The target is nucleoid-associated protein LL0120 from Lactococcus lactis subsp. lactis.

Target sequence (residues written without a prefix): MMNMQSMMKQAQKLQKQMQVSQEEIANTTFVGKSAQDLVTVEFSGDRTLKSLDIKPDVIDPEDPETLQDMVTDAVNDALSQIEKVTEQKLGKFTKGLPF

Starting antibody Fv (H: for heavy, L: for light, each chain numbered sequentially): VH: EVQLVESGGGLVQPGGSLRLSCAASGFTFSNFNMNWVRQAPGKGLEWVGEIRNKVLYGTTHYAESVKGRFTISRDDSKNSLYLQMNSLKTEDTAVYYCARSGFVGDVEITEGHFLNPWGQGTTVTVSS VL: DIVMTQTPLSLSVTPGQPASISCKSSQSLLGDFGLTYLNWVLQKPGQSPQRLIYEVSNRDSGVPDRFSGSGSGTDFTLKISRVEAEDVGVYYCMQYLEPPTFGQGTKLEIK

Predicted complex (target, then binder):
């Protein structure tokens, strides 16, 4: 017969392991880039933008849409990397632990 | 009490569209992954798809039989799960259930949560 | 996909007698944390499915202790020590190591 109190303690330890993994992701830097590296962003894994670097070559008051597109691409590149790493590190915790 | 209530089923012609809803109560909806499972008349259970919670960015996964035609979404502010069904086929005729799956969150570990509980189901009939 | 195979697909049992349902998976369901990702679901006539047993052998709240689950790896069994009239329905095993898949179901009837 299972020991419910022991199972609950094990579940609490696994919750803490999940929290540690979440914190590791949040402290990891993810670099997103546009084509030709003209726009570069750095995000922490908690989706906080840490830096944005725009090369002067894309700064054109007559064509703001190109800059907007490149920033969008760089940001989405970083966010996609965060999603992939989060799935790799946290996905296993979501499988409905028995407790 | 934990409760899931599906709605939005009905009769639709092949090629048509339908949107199902699942209203959740009695638990912190935003902490959990949510699933759709269906049962064709006189047949067994077939998983349709999953939407993850916000920690996993609401990503979705689908059974091959519905990929590209069905879209799962959620609105955590309304405690609601949705299934948008497009390009419906007669083989999509089934009772559709929503079901909670587990995420090990901070507070609610008392028993496993994978596909527990289930809603009462809503019937979709795809027929000429 | 992991294929779940149940036997038998139909059972007819005299009240008070035992019943046994076998479930085999196409690959091991032993996964992370030493857990085996196998549940049993019961669908009573006219009702929605309800989980009966989680992680091989743990009964859900309100499930009588005449129900027991066992097994490991790829081979699993649900036993009812004394079948009651209220136990009629279709029993499904299911795995959740990967995208969920269900066995074909075992219909339990009273003789």
């Amino acid at each position: 017969m299972m020991n419910m109190q022991s199972m609950m303690k094990q579940a609490q330890k696994l919750q803490k392991q999940m929290q540690v993994s979440q914190e590791e992701i949040a402290n990891t830097t993810f670099v997103g880039k546009s084509a030709q590296d003209l726009v570069t962003v750095e995000f922490s894994g908690d989706r906080t933008l840490k830096s944005l670097d725009i090369k002067p070559d894309v700064i054109d008051p007559e064509d703001p849409e190109t800059l907007q597109d490149m920033v969008t691409d760089a940001v989405n590149d970083a966010l996609s990397q965060i999603e992939k790493v989060t799935e790799q590190k946290l996905g296993k915790f979501t499988k409905g632990l028995p407790f | 009490e934990v409760q899931l209530v599906e709605s939005g089923g009905g009769l639709v012609q092949p090629g048509g569209s339908l949107r199902l809803s699942c209203a959740a109560s009695g638990f912190t909806f935003s902490n959990f992954n949510m699933n759709w499972v269906r049962q064709a008349p006189g047949k067994g259970l077939e998983w349709v798809g999953e939407i993850r919670n916000k920690v996993l960015y609401g990503t979705t996964h689908y059974a091959e039989s519905v990929k590209g035609r069905f879209t799962i979404s959620r609105d955590d502010s309304k405690n609601s799960l949705y299934l948008q069904m497009n390009s419906l086929k007669t083989e999509d005729t089934a009772v559709y259930y929503c079901a909670r799956s587990g995420f090990v969150g901070d507070v609610e570990i008392t028993e496993g949560h994978f596909l527990n509980p289930w809603g009462q189901g809503t019937t979709v009939t795809v027929s000429s | 996909d992991i294929v779940m195979t149940q036997t038998p697909l139909s059972l007819s049992v005299t009240p008070g007698q035992p019943a046994s349902i076998s479930c085999k998976s196409s690959q091991s369901l032993l996964g992370d944390f030493g857990l085996t990702y196998l549940n049993w679901v019961l669908q009573k006539p006219g009702q929605s499915p309800q989980r009966l047993i989680y992680e091989v052998s743990n009964r859900d709240s309100g499930v009588p202790d005449r129900f027991s689950g066992s097994g490991s790896g790829t081979d699993f069994t649900l036993k009812i020590s004394r079948v009651e009239a209220e136990d009629v329905g279709v029993y499904y095993c299911m795995q959740y190591l990967e995208p969920p898949t269900f066995g074909q179901g075992t219909k339990l009837e009273i003789k």

All structures and changes in binding described here are computed predictions, not laboratory measurements.

## Variant 1

Q: What do H:F103S in CDR-H3 and L:Y96D in CDR-L3 do to the starting sequence?

A: Predicted binding is weaker. Originally L:Y96 rests against target K95, and H:F103 grazes T94. The variant cannot be placed reliably on the target, so its contacts are unknown. Losing aromatic surface may be the cost, and the starting sequence remains the parent.

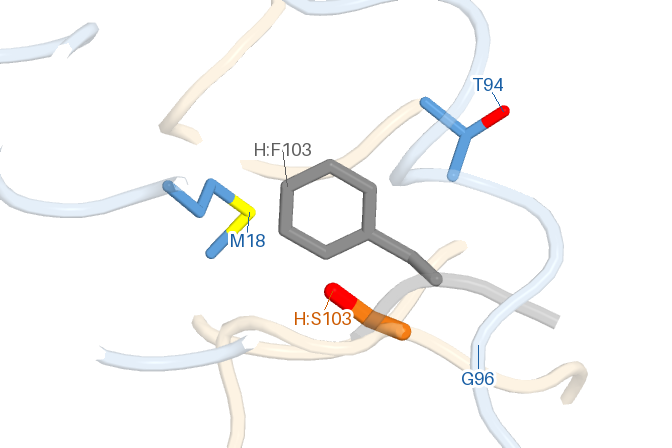
H:F103S near target M18, T94 and G96, with the old side chain gray, the new one orange and target residues blue. Dashes in these pictures mark polar contacts in a single prediction; the text follows the consensus of the predictions, so the two can differ.

## Variant 2

Q: How does the pair H:A99Y and H:G105P, both in CDR-H3, fare?

A: It is predicted to strengthen binding. H:G105 only brushes target Q15 and M18, whereas proline lies against Q15 and makes a backbone hydrogen bond to it, as H:V107 now does too. Proline may stiffen the loop beside this helix. Neither residue at H:99 has a consistent target contact, though an indirect contribution is possible. Both mutations enter the parent sequence.

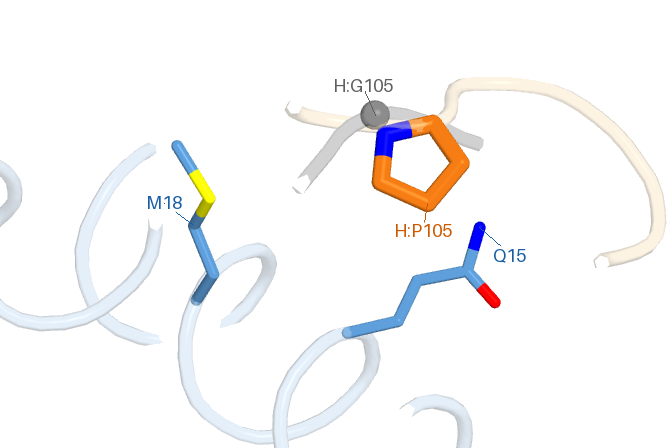
H:G105P beside target Q15 and M18.

## Variant 3

Q: What follows from H:V107E and H:F114L in the same loop?

A: Predicted binding is about the same, and neither mutation is kept. The hydrogen bond from H:107 to target Q15 uses the binder's backbone and survives the exchange. H:F114 contacts target M4, M7, M8 and F99, while leucine, smaller but still nonpolar, retains M4 and F99.

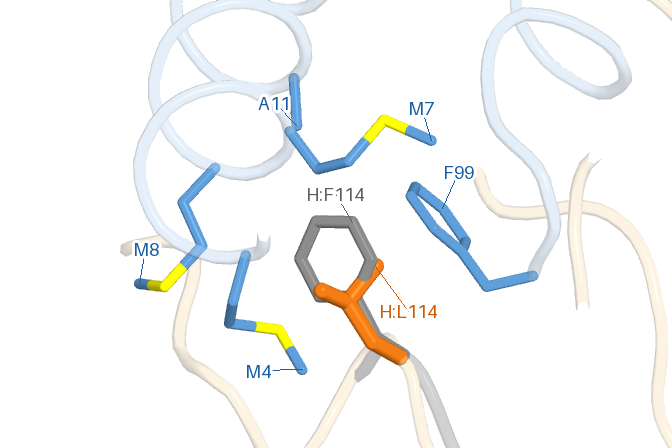
H:F114L among target M4, M7, M8 and F99.

## Variant 4

Q: H:N33D in CDR-H1, H:Y57L in CDR-H2 and L:P99L in CDR-L3 come together. What happens?

A: Predicted binding is much stronger, and all three join the parent sequence. H:L57 keeps the tyrosine's contacts with target R47 and T86 and adds I82 and E83, suggesting a closer fit to that helix. H:R52 gains hydrogen bonds to target T94 and the G91 backbone. H:D33, like the asparagine, only skims T94, and L:99 stays without a consistent contact. No single mutation can be credited.

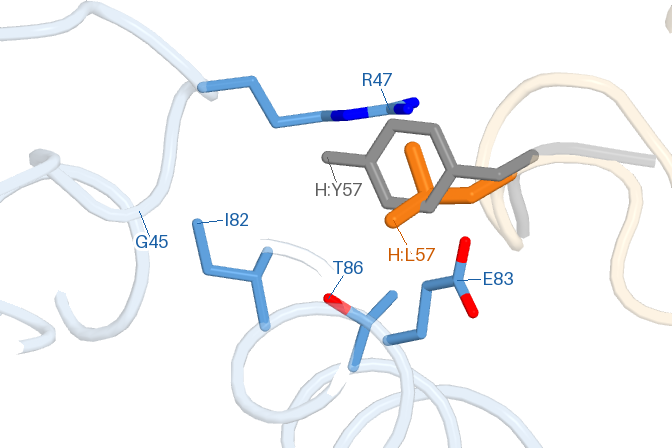
H:Y57L with target R47, I82, E83 and T86.

## Variant 5

Q: How do H:D33L in CDR-H1 and H:P105V in CDR-H3 compare with the new parent sequence?

A: The calculation disfavors them. In the parent, H:P105 now nestles against target A11, L14 and M18; valine keeps only the backbone hydrogen bond to Q15. H:L33 makes fuller contact with target T94, but H:R52 loses its bonds to G91 and T94. Either loss could account for the result.

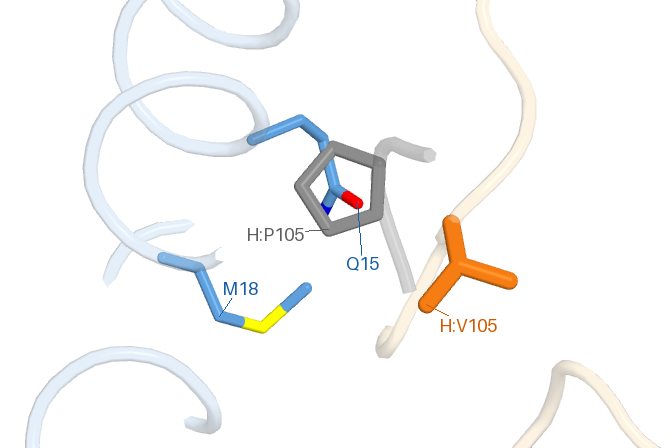
H:P105V near target Q15 and M18, with the old binder overlaid on the new pose.

## Variant 6

Q: What is the effect of H:V55Q and H:T59Y in CDR-H2, with H:E111Q in CDR-H3?

A: The variant is inferior by the score. H:Q55 gains a hydrogen bond to target Q22, and H:Y59 one to the E83 backbone. However, H:L57 loses E83 and T86, both now touched by the tyrosine, and H:111 loosens its contact with M4. The tyrosine may simply displace a well-fitted neighbor.

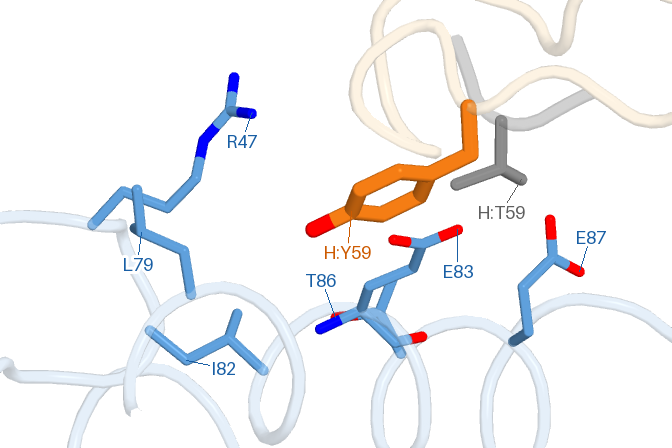
H:T59Y alongside target E83, T86 and E87.

## Variant 7

Q: What does H:P105W in CDR-H3 do alone?

A: It is predicted to weaken binding greatly. Tryptophan reaches target Q15, M18, F93 and L97 and adds a backbone hydrogen bond to Q19, but gives up A11 and L14. H:R52 also loses its bonds to G91 and T94. A broad nonpolar surface apparently cannot replace proline's compact shape and backbone constraint.

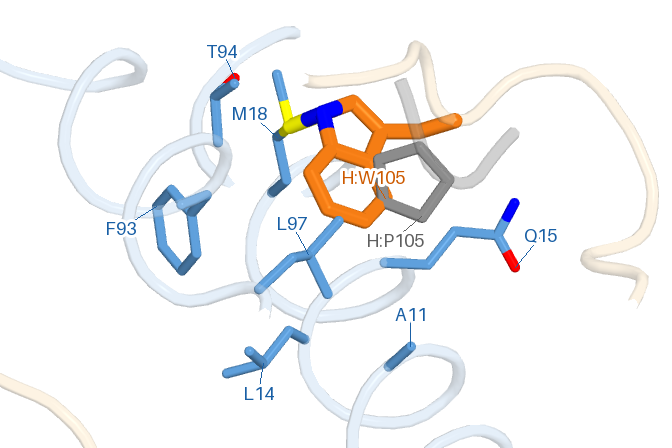
H:P105W among target A11, L14, Q15, M18, F93 and L97, with the old binder overlaid on the new pose.

## Variant 8

Q: Two acidic residues become leucine, through H:D106L in CDR-H3 and L:E55L in CDR-L2. What results?

A: The calculation finds little difference, and the parent sequence stays. H:106 exchanges a backbone hydrogen bond to target Q15 for glancing contacts with A11, Q12 and Q15. L:55 remains on the fringe, near target P98. Neither charge appears essential, although opposing effects could cancel.

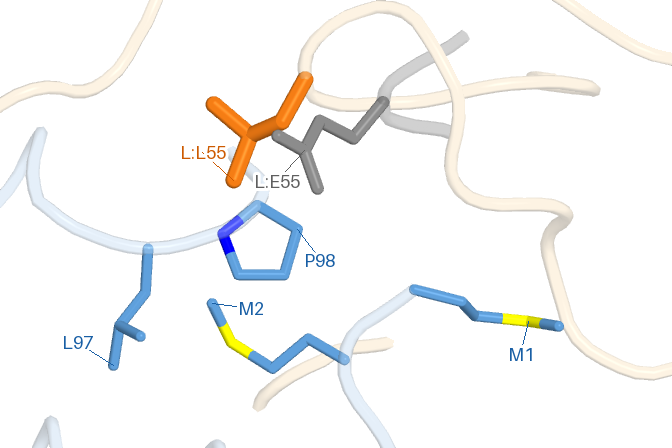
L:E55L near target M1, M2, L97 and P98.

## Variant 9

Q: How does H:T59H in CDR-H2 fare together with H:P105Y in CDR-H3?

A: Predicted binding is much weaker. H:H59 keeps contact with target E83 and adds a hydrogen bond to E87. H:Y105 preserves the backbone bond to Q15 but loses A11, L14 and M18. Given variant 7, removing the proline is the likelier cause, though H:L57 also loses target R47.

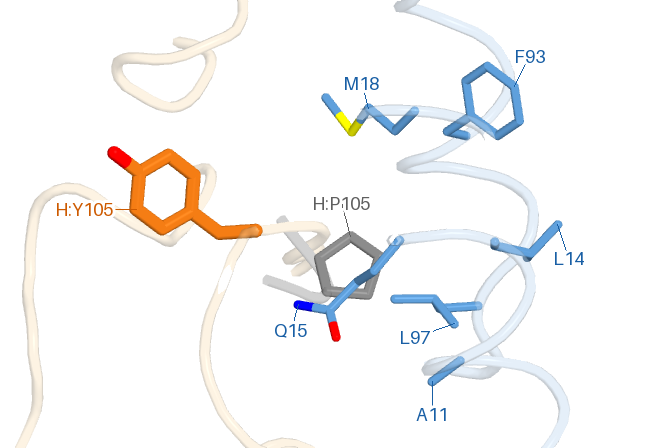
H:P105Y with target A11, L14, Q15 and M18.

## Variant 10

Q: What about H:P105T in CDR-H3, paired with L:N39F in CDR-L1?

A: This pair is strongly disfavored by the calculation. H:T105 holds target Q15 and M18 but not A11 or L14. L:N39 hydrogen-bonds to the backbone of the target's last residue, F99; the phenylalanine side chain cannot, and leans on P98 instead. Both sites plausibly contribute.

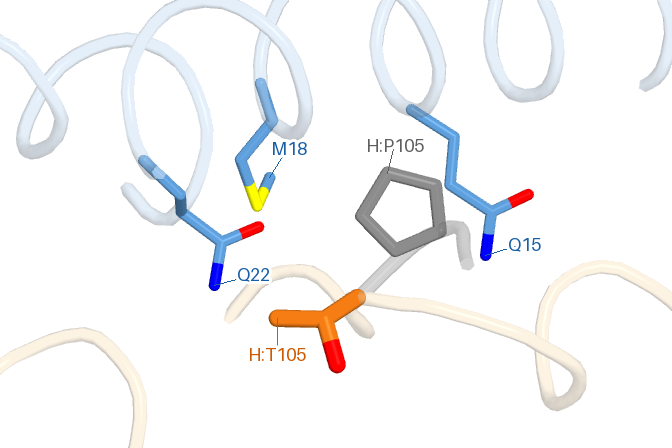
H:P105T near target Q15, M18 and Q22, with the old binder overlaid on the new pose.

## Variant 11

Q: What does the single CDR-L1 mutation L:L35Q do?

A: It is predicted to weaken binding. Leucine lies against target M2, G96, L97 and P98. Glutamine replaces these contacts with hydrogen bonds to Q10 and the G96 backbone, while H:P105 loses L14 and M18. The new bonds probably do not repay the lost nonpolar contact, since an amide already bonds well with water.

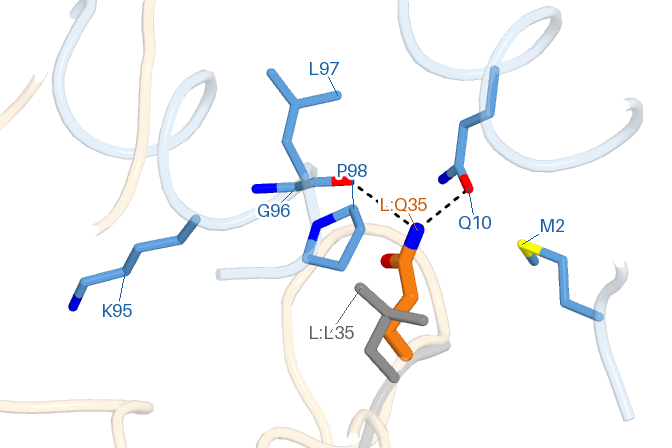
L:L35Q among target M2, Q10, G96, L97 and P98.

## Variant 12

Q: In CDR-L1, L:F33L shrinks one side chain and L:Y37W enlarges another. What is the outcome?

A: The variant is far inferior by the score. L:F33 spans target L14, K92, K95 and G96, whereas leucine reaches only L14 and K92. L:W37 touches K95 and G96 but lacks the tyrosine's hydrogen bond to the K95 backbone. Together they seem to loosen the hold on the end of this target helix.

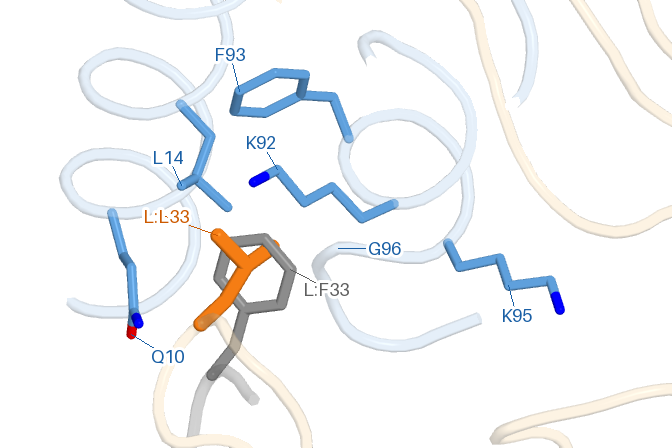
L:F33L beside target L14, K92, K95 and G96.

## Variant 13

Q: H:D33N and H:P105G restore two starting residues, and H:F103P puts proline elsewhere in CDR-H3. How does this compare?

A: Predicted binding is weaker than the parent's. H:P103 trades target L97 for F99 and a backbone hydrogen bond to Q15. H:G105 keeps its own Q15 bond but loses A11, L14 and M18, and H:R52 releases G91 and T94. In this combination, a nearby proline does not appear to stand in for H:P105.

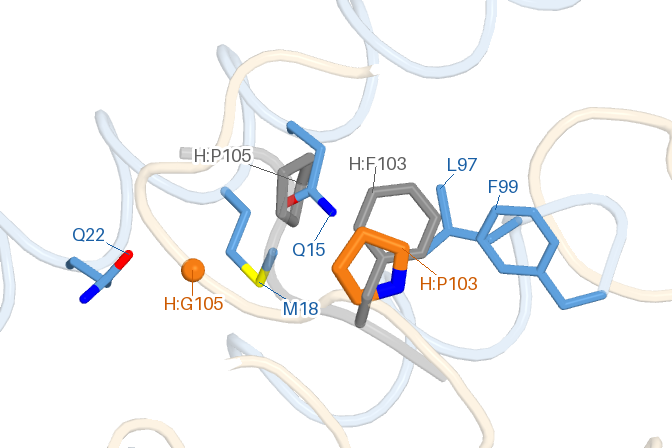
H:P105G and H:F103P near target Q15, M18, L97 and F99, with the old binder overlaid on the new pose.

## Variant 14

Q: What happens with H:D33T alone, in CDR-H1?

A: The calculation strongly disfavors it. Aspartate merely grazes target T94 and threonine has no consistent contact, so direct contacts explain little. However, H:R52 loses its bonds to G91 and T94 and sits near target K95, another positive charge. The aspartate may position this arginine or offset its charge, which fits the loss of the same bonds in the leucine and asparagine variants.

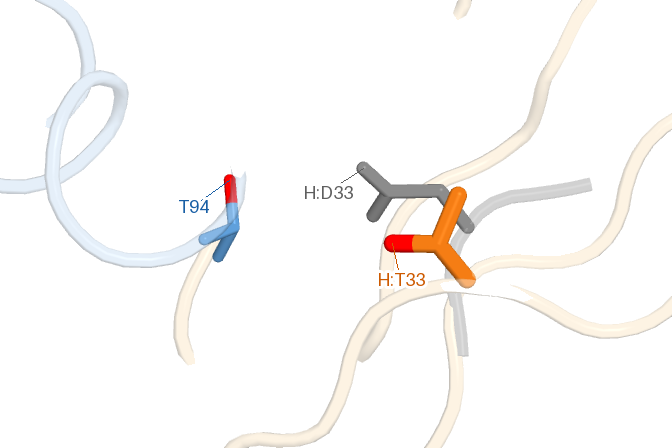
H:D33T near target T94.

## Variant 15

Q: How do H:L56D in CDR-H2 and H:S101M in CDR-H3 affect the design?

A: They are predicted to weaken binding sharply. H:L56 rests on target L90 and G91, while aspartate meets T94 instead. H:M101 loses the serine's contact with F99. The binder shifts on the target, and the salt bridge from H:R52 to E87 breaks. A charge beside nonpolar L90, extra bulk at H:101, or both may be responsible.

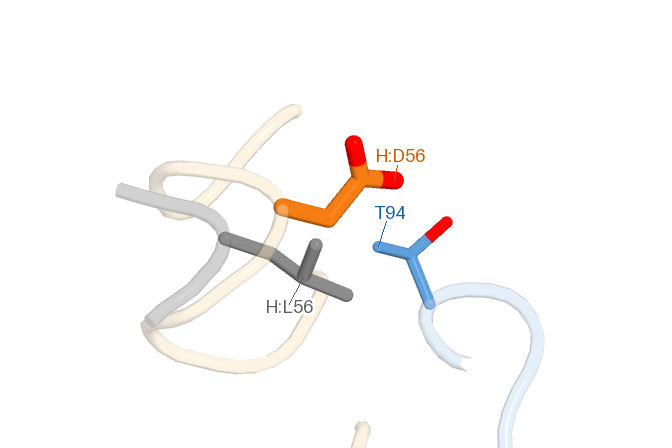
H:L56D near target T94, with the old binder overlaid on the new pose.

## Variant 16

Q: What does L:F33T in CDR-L1 do by itself?

A: Predicted binding is far weaker. Threonine retains target K92 but loses L14, K95 and G96. This single mutation suggests that the phenyl ring's reach matters, bridging L14 and the region around K92, and agrees with the leucine result in variant 12.

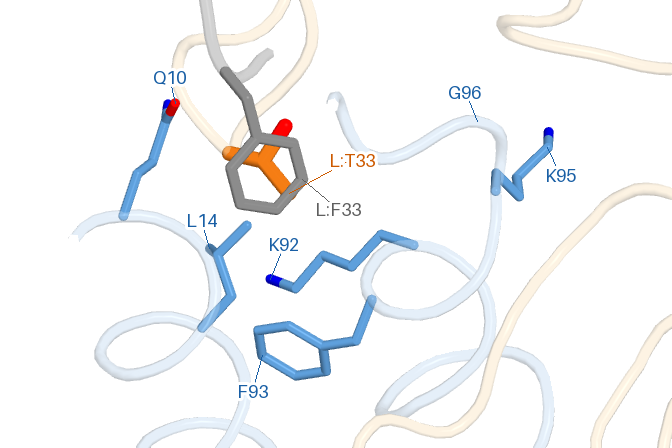
L:F33T with target L14, K92, K95 and G96.

## Variant 17

Q: H:F114L in CDR-H3 returns, now alone and in the current parent sequence. How does it fare?

A: The calculation favors it, and it is carried forward. Phenylalanine contacts target M4, M7 and L97, and leucine only M7. Elsewhere, H:F103 gains a backbone-to-backbone hydrogen bond with T94, H:I109 reaches L97, and H:L56 reaches T86. The smaller residue may let the loop settle. Variant 3 has a different parent and includes H:V107E, either of which could explain its unchanged result.

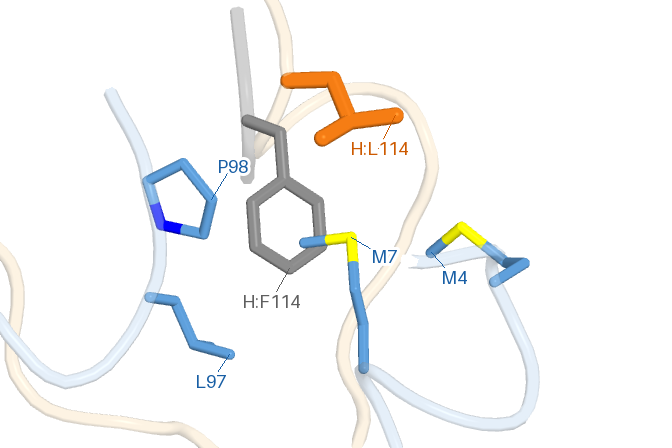
H:F114L among target M4, M7, L97 and P98.

## Variant 18

Q: What comes of L:F33Q, L:N58L and L:L97D, one in each light-chain CDR?

A: Predicted binding is much weaker. L:Q33 keeps target L14 and gains a backbone hydrogen bond to Q10, but loses K92, F93 and G96. L:58 moves from target M1 to M2, N3 and M7, and L:D97 loses the backbone bond to K95. Removing the L:F33 ring is again a plausible cause, though it is not isolated here.

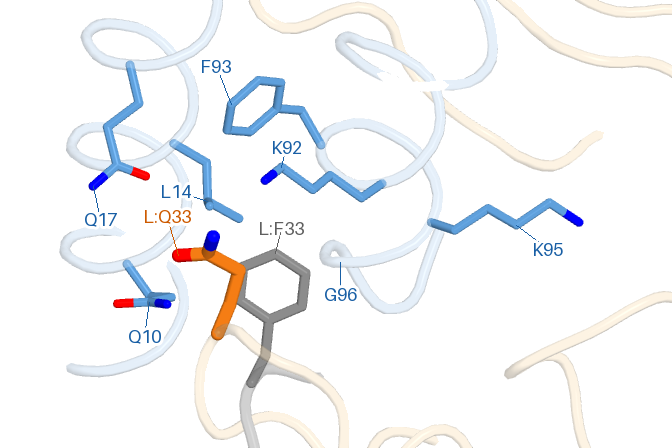
L:F33Q near target Q10, L14, K92, F93 and G96.

## What the target wants

The best design is variant 17, with far stronger predicted binding than the start. It carries H:N33D, H:Y57L, H:A99Y, H:G105P, H:F114L and L:P99L.

Final sequence: VH: EVQLVESGGGLVQPGGSLRLSCAASGFTFSNFDMNWVRQAPGKGLEWVGEIRNKVLLGTTHYAESVKGRFTISRDDSKNSLYLQMNSLKTEDTAVYYCYRSGFVPDVEITEGHLLNPWGQGTTVTVSS VL: DIVMTQTPLSLSVTPGQPASISCKSSQSLLGDFGLTYLNWVLQKPGQSPQRLIYEVSNRDSGVPDRFSGSGSGTDFTLKISRVEAEDVGVYYCMQYLELPTFGQGTKLEIK

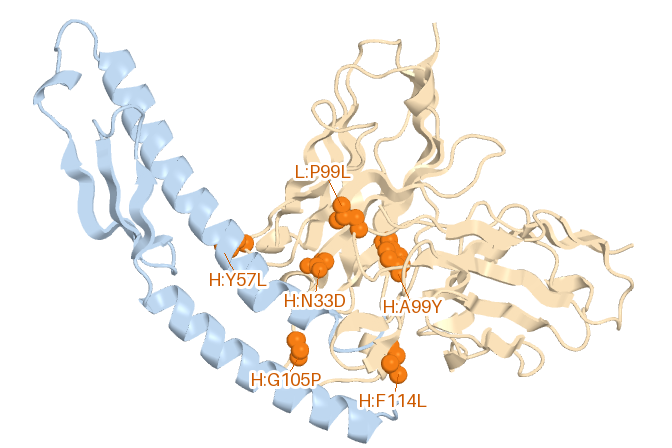
The final complex, with the target pale blue, the binder pale orange and side chains that differ from the start as orange spheres.

The predictions favor well-fitted nonpolar side chains on the target's helices: proline at H:105 against A11, L14 and M18, phenylalanine at L:33 between L14 and K92, and leucine at H:114 beside M7. Leucines at H:56 and H:57 cover the stretch from target E83 to G91, and another at L:35 covers L97 and P98 in the target's tail.

They also favor retaining a set of polar anchors. H:R52 engages target E87, G91 and T94, apparently supported by aspartate at H:33. L:Y37, L:N39 and L:Y96 hydrogen-bond to the target backbone at K95 or F99, although their mutations appear only in combinations.

The clearest changes to avoid are replacing H:P105, shrinking L:F33, removing the charge of H:D33 and making L:L35 polar; a charge at H:56 is also suspect. Extra bulk or new hydrogen bonds tend not to strengthen predicted binding when they come at the expense of these contacts.